# Shaping a minibinder for a DUF3617 family protein

The target is a DUF3617 family protein from the Telluria group of bacteria, or possibly one domain of it. Its binding site is a face of beta strands bordered by loops.

Target sequence: MKKNCKAKAFVVLAMFFANGLGHTQVSGKIGGTWEGFVGQKILRMDVVTLKPEDGYVAAEFAVAEPGCSGGIAGIGKVKGNSMVLTQYMANKDERSCMVTMQFDEKGETVKVSESSCSDFHGASCNFSGEMRRVRPN

Starting 93-residue minibinder: MRLRIRLVLEEDGRERVVHEKIRPLPENLDNPAYESIFRALPAQGDIAARFAYENFEDFEPLDLDGPETGRFPVPEEIDGERLYVEIARLEDD

Structure prediction before any mutation:
């Protein structure tokens, strides 16, 4: 597959990196605090970069609305503009909750969806929504 | 009294601190053992403390009367590097 992206007169070579295509697009950009508001739902995430060149971060993510809340924390694996976050537990063979996050290219907004996370939030809410990076004061 | 909480990556004896936060000791600890401190920390929104709490098992906890620093391995490798949660009790200088 030839990449037309190489015609963008970019510093990118043949190409990008040490392993695979080189680097994950957003992993080095997403550290910090994220917040979102969808109706009465508040979403919040804190991200710490672990190994951004290989797409690894640590994240704690939570939602809250009247009468319902939930959250997970774990190691996130970033590929391109997408991250999968799973609940970190010592016995990880027993968990199936996955939170998928789609960042914009600049790492300023993120859309969140979930799979099999009913054990991690109340019945009347879910992890779905949208967040934006919180600027430092 | 303060706690220093770190996430540390390690490969072949070389370490790098990728996250650090210094927090006051929670005021309501009846038992100052590291286990009691771990159980109190997740309520304060610290990701390294959350990892320690979620990884805690029924093994002998670190004793505050023992070594100044406790280290809890995260059982998942990250491209050949090991991740640790490190908690240290800092003296009031």
């Amino acid at each position: 597959m030839k990449k037309n992206c190489k015609a963008k007169a970019f510093v990118v070579l043949a190409m990008f990196f040490a392993n695979g295509l080189g680097h994950t697009q957003v992993s080095g950009k997403i550290g910090g605090t994220w917040e979102g508001f969808v109706g009465q739902k508040i979403l919040r995430m804190d991200v710490v970069t672990l190994k951004p060149e290989d797409g690894y971060v640590a994240a704690e993510f939570a939602v809250a609305e009247p009468g319902c809340s939930g959250g997970i924390a774990g190691i996130g694996k970033v590929k391109g503009n997408s991250m999968v976050l799973t609940q970190y537990m010592a016995n990880k063979d027993e968990r199936s909750c996955m939170v998928t996050m789609q960042f914009d290219e600049k790492g300023e907004t993120v859309k969140v969806s979930e799979s099999s996370c009913s054990d991690f939030h109340g019945a009347s809410c879910n992890f779905s929504g949208e967040m934006r990076r919180v600027r430092p004061n | 009294m303060r706690l220093r909480i770190r996430l540390v990556l390690e490969e072949d004896g070389r370490e790098r601190v990728v996250h650090e936060k210094i927090r006051p000791l929670p005021e309501n600890l009846d038992n100052p053992a590291y286990e009691s401190i771990f159980r109190a920390l997740p309520a304060q929104g610290d990701i390294a403390a959350r990892f320690a709490y979620e990884n805690f098992e029924d093994f002998e906890p670190l004793d505050l009367d023992g070594p100044e620093t406790g280290r809890f391995p995260v059982p998942e490798e990250i491209d050949g590097e090991r991740l640790y949660v490190e908690i240290a009790r800092l003296e009031d200088d």

At the outset, a binder helix sets Ile47 and Phe51 against the strands around target Ala58, while a binder loop reaches target Lys51, Tyr56 and Tyr88. All structures and binding effects here are computational predictions, with no experimental measurements behind them. Each step mutates the parent, meaning the best binder so far.

## Step 1

Four mutations come together: valine 18 to isoleucine, glutamate 76 to lysine, glutamate 81 to aspartate and leucine 83 to methionine. Val18 and Glu76 only graze the target, Glu81 pairs with target Lys51, and Leu83 rests on target Leu50.

Following these mutations, the binder is predicted to bind less tightly. Ile18 and Met83 meet target Leu50, Lys76 reaches target Ile75 and Tyr88, and Asp81 keeps the salt bridge. However, binder Phe51 loses target Gly74 and binder Pro75 loses target Tyr88, which may outweigh the gains.

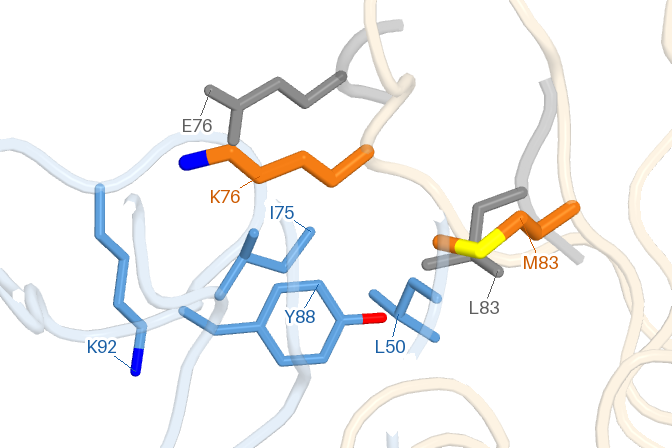
Glutamate 76 to lysine and leucine 83 to methionine, with old side chains gray, new ones orange, and target Leu50, Ile75 and Tyr88 blue. The close-ups each come from a single predicted structure, whose polar contacts are dashed; the text counts only contacts that most of the models share.

## Step 2

Mutating phenylalanine 51 to asparagine replaces a ring that covers target Ala58, Gly74 and Ile75.

The mutant should bind far less avidly than the parent, and it cannot be placed reliably on the target. A small polar amide probably cannot substitute for a broad ring on this nonpolar patch.

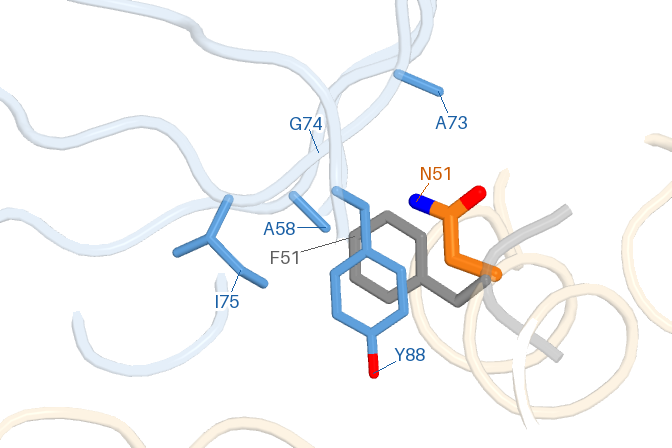
Phenylalanine 51 to asparagine, with target Ala58, Gly74 and Ile75.

## Step 3

Mutating isoleucine 47 to valine shortens a side chain lying across target Val48, Ala58, Ala59 and Glu60.

In the prediction, the binder holds on about as strongly as before, so the parent stays. Val47 touches target Asp46, Ala58 and Ala59, apparently preserving enough of the fit.

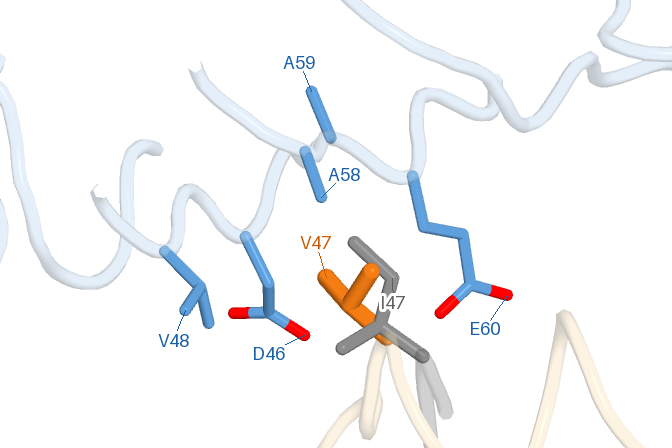
Isoleucine 47 to valine, with target Asp46, Val48 and Ala58.

## Step 4

Next is valine 18 to alanine, at a strand position that skims target Val48, Thr49 and Leu50.

The mutant is likely on par with the parent and is not kept. Alanine skims the same residues, suggesting that valine's extra bulk contributes little.

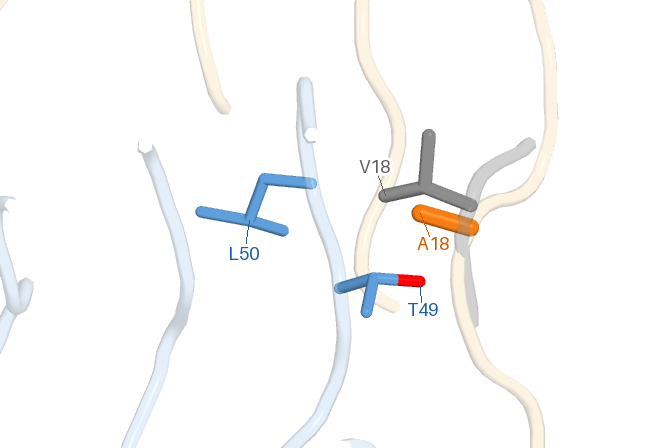
Valine 18 to alanine, with target Thr49 and Leu50.

## Step 5

This step combines arginine 16 to lysine, glycine 45 to glutamine, glutamate 57 to isoleucine and leucine 83 to alanine. Arg16 hydrogen-bonds to the backbone of target Leu50, a residue Leu83 also touches. Gly45 brushes target Asp46 and Glu60, and Glu57 has no steady partner.

Modeling suggests that these mutations greatly loosen binding, leaving no dependable arrangement. A weaker hold on target Leu50 or crowding at binder position 45 could be responsible.

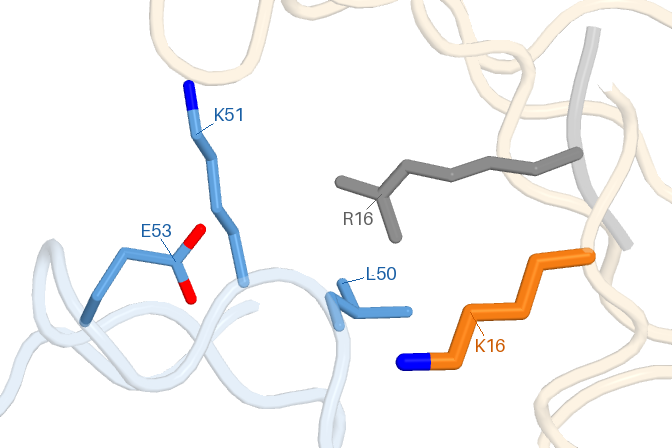
Arginine 16 to lysine, with target Leu50, Lys51 and Glu53.

## Step 6

The mutations are aspartate 30 to proline, alanine 40 to threonine, arginine 50 to valine and proline 75 to alanine. The first two lie outside the interface. Arg50 forms a salt bridge with target Glu60, and Pro75 leans on target Tyr88.

This binder is expected to bind about as tightly as the parent, which is retained. Val50 touches target Glu60 and Ala73, and the Ala75 backbone hydrogen-bonds to target Tyr88. The salt bridge seems dispensable in this combination.

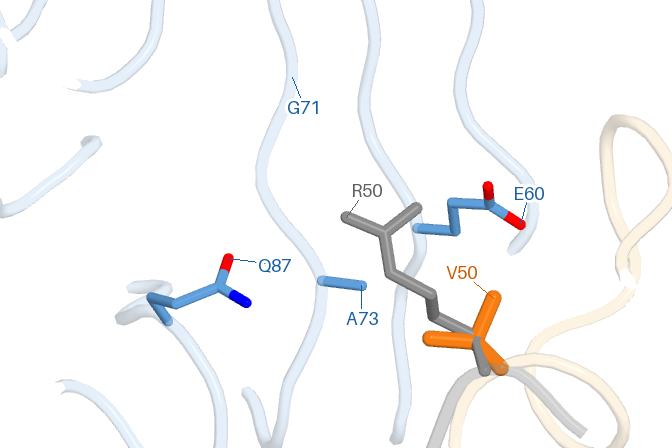
Arginine 50 to valine, with target Glu60 and Ala73.

## Step 7

Glutamate 81 to aspartate now comes alone. The loop glutamate lies against target Lys51 and pairs with its charge.

The mutant should bind more avidly, and it becomes the parent. Asp81 keeps the salt bridge, while binder Leu9 gains target Lys51, binder Val18 gains target Val48, and binder Arg50 loses target Ala73. The shorter acid may let the binder's strands settle closer. The setback in step 1 therefore probably involves its companion mutations.

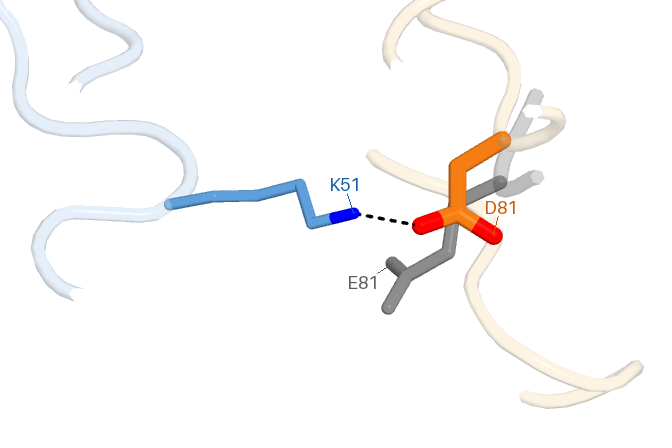
Glutamate 81 to aspartate, with target Lys51.

## Step 8

The mutations are leucine 9 to serine, glutamate 11 to aspartate, phenylalanine 51 to leucine and glutamate 54 to lysine. Leu9 and, faintly, Glu11 touch target Lys51. Phe51 covers its nonpolar patch, and Glu54 hydrogen-bonds to target Gln87.

Following these changes, the binder is computed to bind more weakly. Leu51 misses target Ala58 and Ile75, Ser9 and Asp11 make no lasting contact, and binder Arg16 and Asp81 lose their polar links. Lys54 still engages target Gln87, and new bonds form to target Arg95 and Lys51, but these apparently cannot compensate.

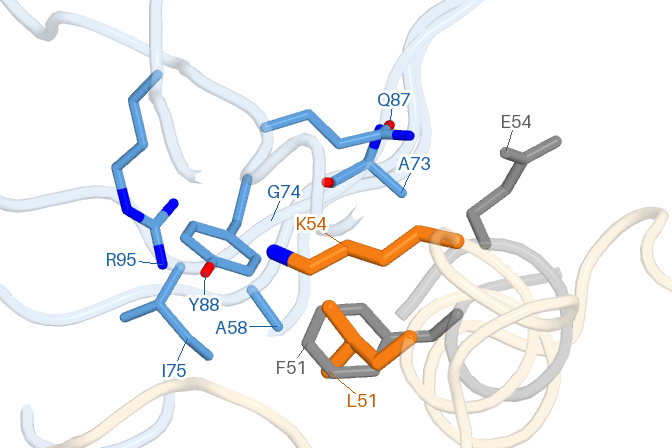
Phenylalanine 51 to leucine and glutamate 54 to lysine, with target Ala58, Ile75 and Gln87.

## Step 9

Here arginine 16 to glutamine joins isoleucine 47 to methionine, glutamate 76 to lysine and aspartate 79 to glycine. Arg16 and Asp79 hydrogen-bond to target Leu50 and Tyr56, respectively. Ile47 sits on the target's strands, and Glu76 grazes target Tyr88.

The result is likely a far poorer binder than the parent, with no trustworthy bound position. Disturbing two hydrogen bonds and the central packing together may be too much.

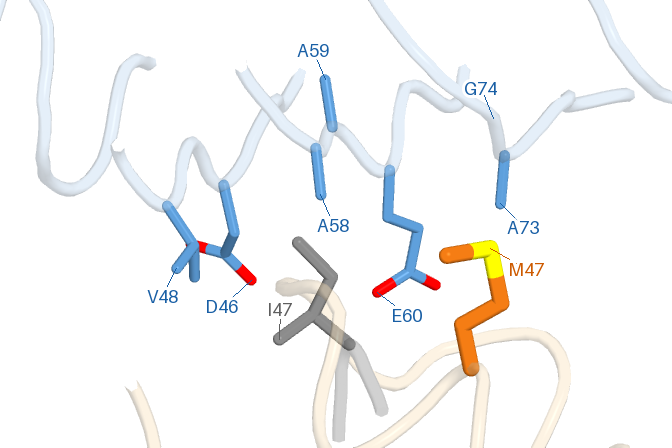
Isoleucine 47 to methionine, overlaid on the parent's pose, with target Val48, Ala58 and Glu60.

## Step 10

This step changes arginine 50 to histidine, glutamate 54 to tyrosine, aspartate 81 to glutamate and leucine 83 to phenylalanine. The old residues contact target Glu60, Gln87, Lys51 and Leu50, respectively.

The calculation suggests much looser binding and yields no convincing complex. Three new rings may be hard to accommodate, and the favorable mutation of step 7 is undone.

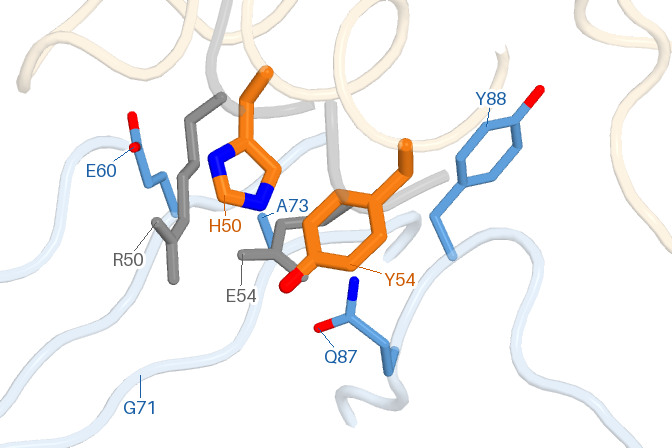
Arginine 50 to histidine and glutamate 54 to tyrosine, with target Glu60, Ala73 and Gln87.

## Step 11

The mutations are valine 18 to histidine, isoleucine 47 to tyrosine, asparagine 55 to serine and proline 75 to methionine. Val18 touches target Val48 and Leu50, and Ile47 lies over target Ala58 and its neighbors. Pro75 and, lightly, Asn55 meet target Tyr88.

This binder is predicted to bind far less tightly, and its placement is uncertain. Tyrosine may be too large where isoleucine and valine both fit, although its effect is not isolated.

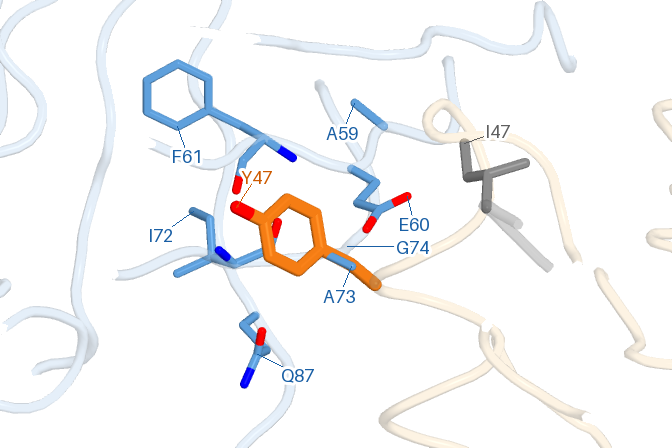
Isoleucine 47 to tyrosine, overlaid on the parent's pose, with target Ala59, Glu60 and Ala73.

## Step 12

Arginine 50 to valine accompanies asparagine 55 to alanine, glutamate 57 to isoleucine and isoleucine 78 to lysine. Arg50 touches target Glu60, Asn55 brushes target Tyr88, Glu57 has no partner, and Ile78 rests against target Tyr56.

The mutant should bind far less avidly than the parent. Lys78 finds no stable contact, and binder Asp79 also loses target Tyr56. Since Val50 is tolerated in step 6, placing a charge at nonpolar position 78 is the likeliest cause.

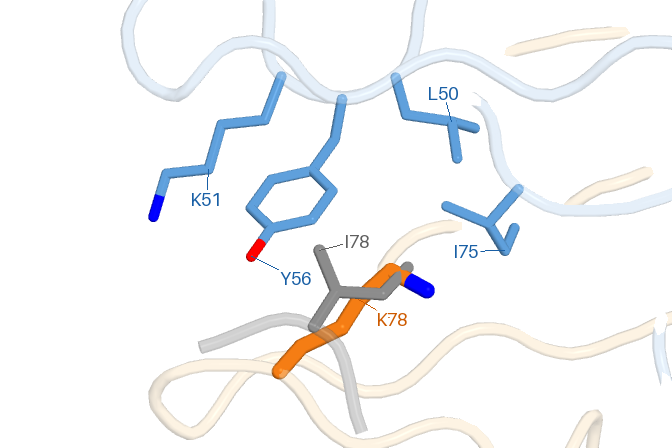
Isoleucine 78 to lysine, with target Leu50, Tyr56 and Ile75.

## Step 13

Mutating glutamate 54 to glutamine neutralizes a helix residue that hydrogen-bonds to target Gln87.

The modeled binder binds about as strongly as before, and the parent stays. Glutamine makes the same link, so the charge appears unnecessary.

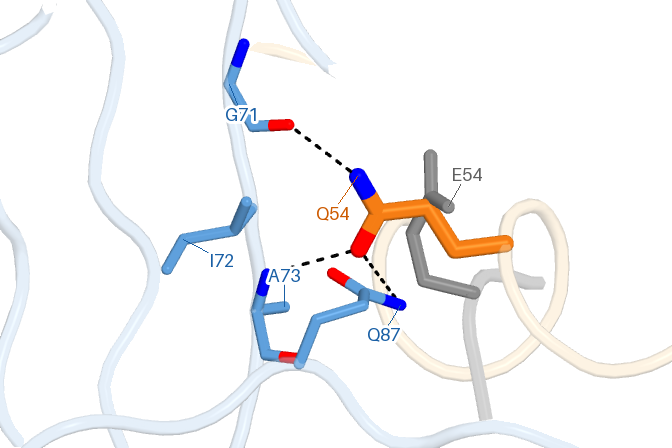
Glutamate 54 to glutamine, with target Ala73 and Gln87.

## Step 14

Arginine 50 to tyrosine replaces a flexible side chain lying against target Glu60.

This is likely a poorer binder than the parent. Tyr50 leaves target Glu60 for target Ala73, Tyr88 and a hydrogen bond to Gln87, while binder Val18 loses target Val48. The ring may gain local contacts at the expense of the wider fit.

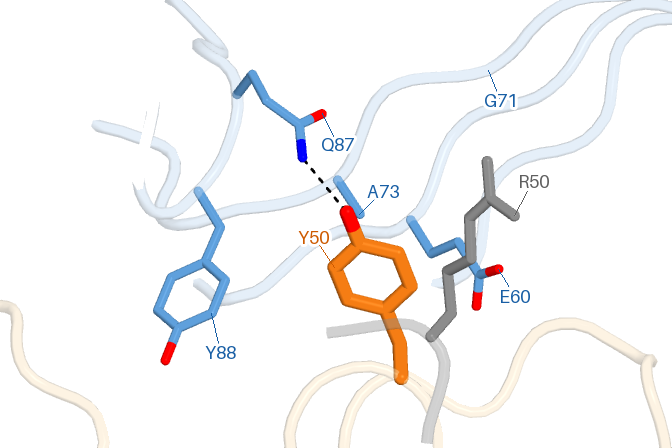
Arginine 50 to tyrosine, with target Glu60, Gln87 and Tyr88.

## Step 15

Aspartate 79 to tyrosine changes a loop residue that hydrogen-bonds to target Tyr56 and sits near the like charge of target Asp54.

The modeled complex suggests that this loosens binding. Tyr79 still touches target Tyr56 but lacks the hydrogen bond, which seems to matter more than relieving the repulsion.

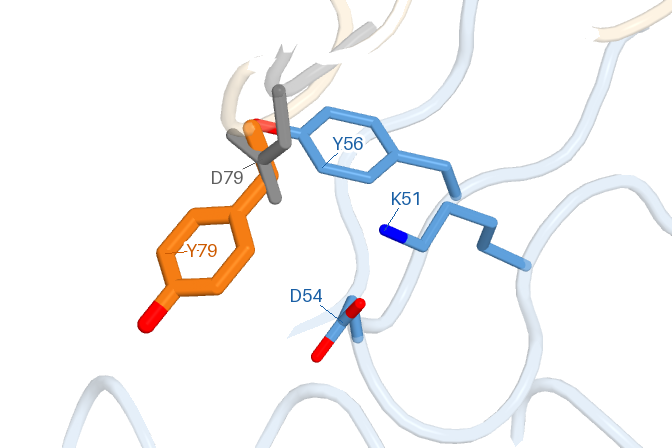
Aspartate 79 to tyrosine, with target Asp54 and Tyr56.

## Step 16

Leucine 83 to isoleucine moves the branch point of a strand residue resting on target Leu50.

Following this mutation, the binder is expected to bind less tightly. Ile83 hardly reaches target Leu50, though binder Ile78 now does, and binder Val18 loses target Val48. Shape appears to matter even at equal size.

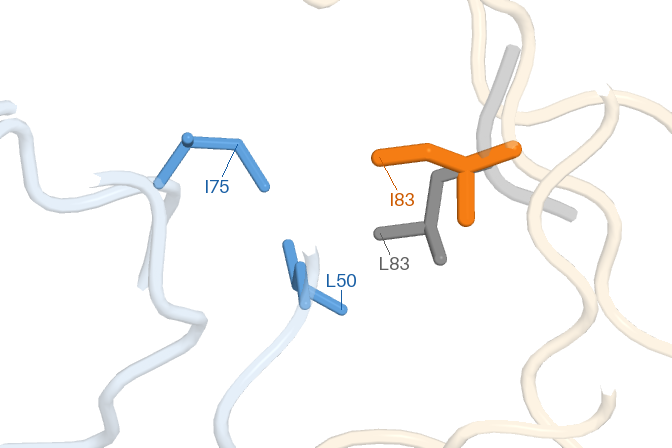
Leucine 83 to isoleucine, with target Leu50 and Ile75.

## Step 17

The mutations are isoleucine 22 to valine, proline 42 to alanine, glutamate 54 to glutamine and glutamate 76 to leucine. The first two have no steady partners. Glu54 bonds to target Gln87, and Glu76 grazes target Tyr88.

The mutant should bind more avidly, and it becomes the parent. Leu76 nestles among target Ile75, Gln87, Tyr88 and Met89, and Gln54 hydrogen-bonds to the backbones of target Ala73 and Tyr88. Val22 and Ala42 make little or no contact, and binder Leu83 loses target Leu50. Because Gln54 alone is neutral, burying Leu76 is a plausible driver, though the mutations may cooperate.

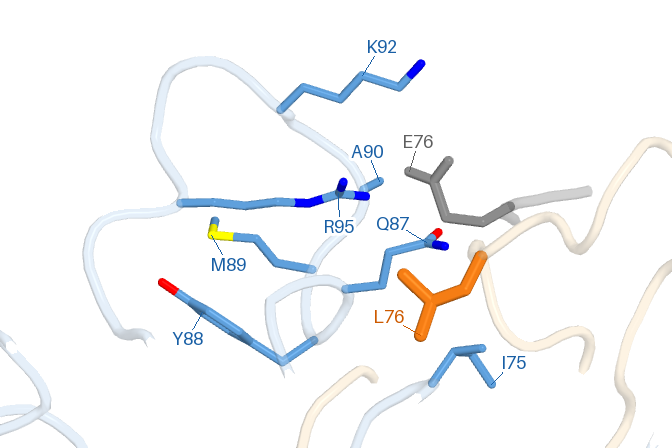
Glutamate 76 to leucine, with target Ile75, Gln87, Tyr88 and Met89.

## Step 18

This step combines arginine 16 to methionine, leucine 76 to glycine, glutamate 77 to arginine and aspartate 79 to lysine. Arg16 and Asp79 bond to target Leu50 and Tyr56, respectively. Leu76 fills the patch beside target Tyr88, and Glu77 brushes target Gln87.

In the prediction, this binder binds far more weakly. It shifts position, with Met16 meeting target Tyr56 and the three mutated loop residues only skimming the surface. Losing both hydrogen bonds and the leucine probably unseats it.

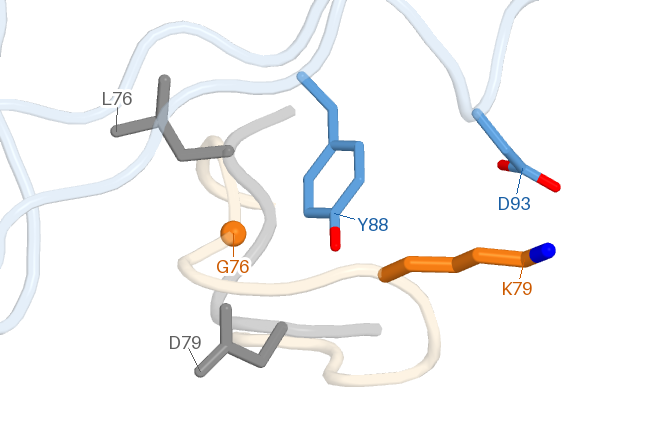
Leucine 76 to glycine and aspartate 79 to lysine, with target Tyr88 and Asp93 and the parent overlaid on the new pose.

## The final design and what the target favors

The best design comes from step 17 and is predicted to bind far better than the start, in a confidently modeled complex. It carries isoleucine 22 to valine, proline 42 to alanine, glutamate 54 to glutamine, glutamate 76 to leucine and glutamate 81 to aspartate.

Final sequence: MRLRIRLVLEEDGRERVVHEKVRPLPENLDNPAYESIFRALAAQGDIAARFAYQNFEDFEPLDLDGPETGRFPVPLEIDGDRLYVEIARLEDD

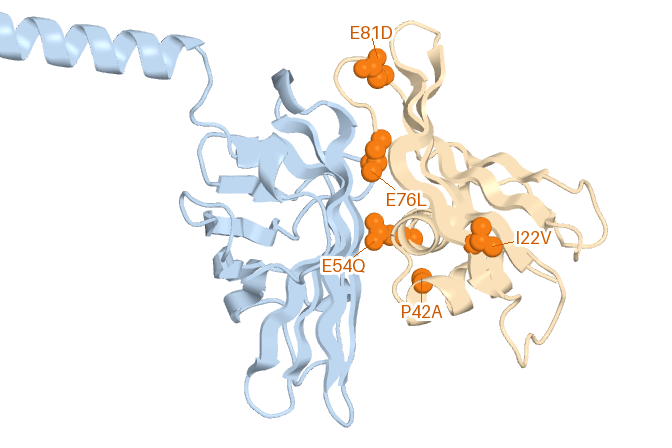
The final complex, with the target pale blue, the binder pale orange and side chains that differ from the start as orange spheres.

The predictions favor a nonpolar center on the binder: phenylalanine at 51 and isoleucine or valine at 47 over the target's strands, leucine at 76 beside target Tyr88, and isoleucine at 78 against target Tyr56. Around it they favor well-placed polar groups, with Asp81 pairing with target Lys51, Asp79 bonding to target Tyr56, and Arg16 and Gln54 reaching the target's backbone. Support for positions 16, 76 and 78 comes only from combined mutations.

They disfavor asparagine at binder position 51, tyrosine at 50 or 79, and isoleucine at 83. Less directly, they also argue against extra bulk at 47 and a charge at 78.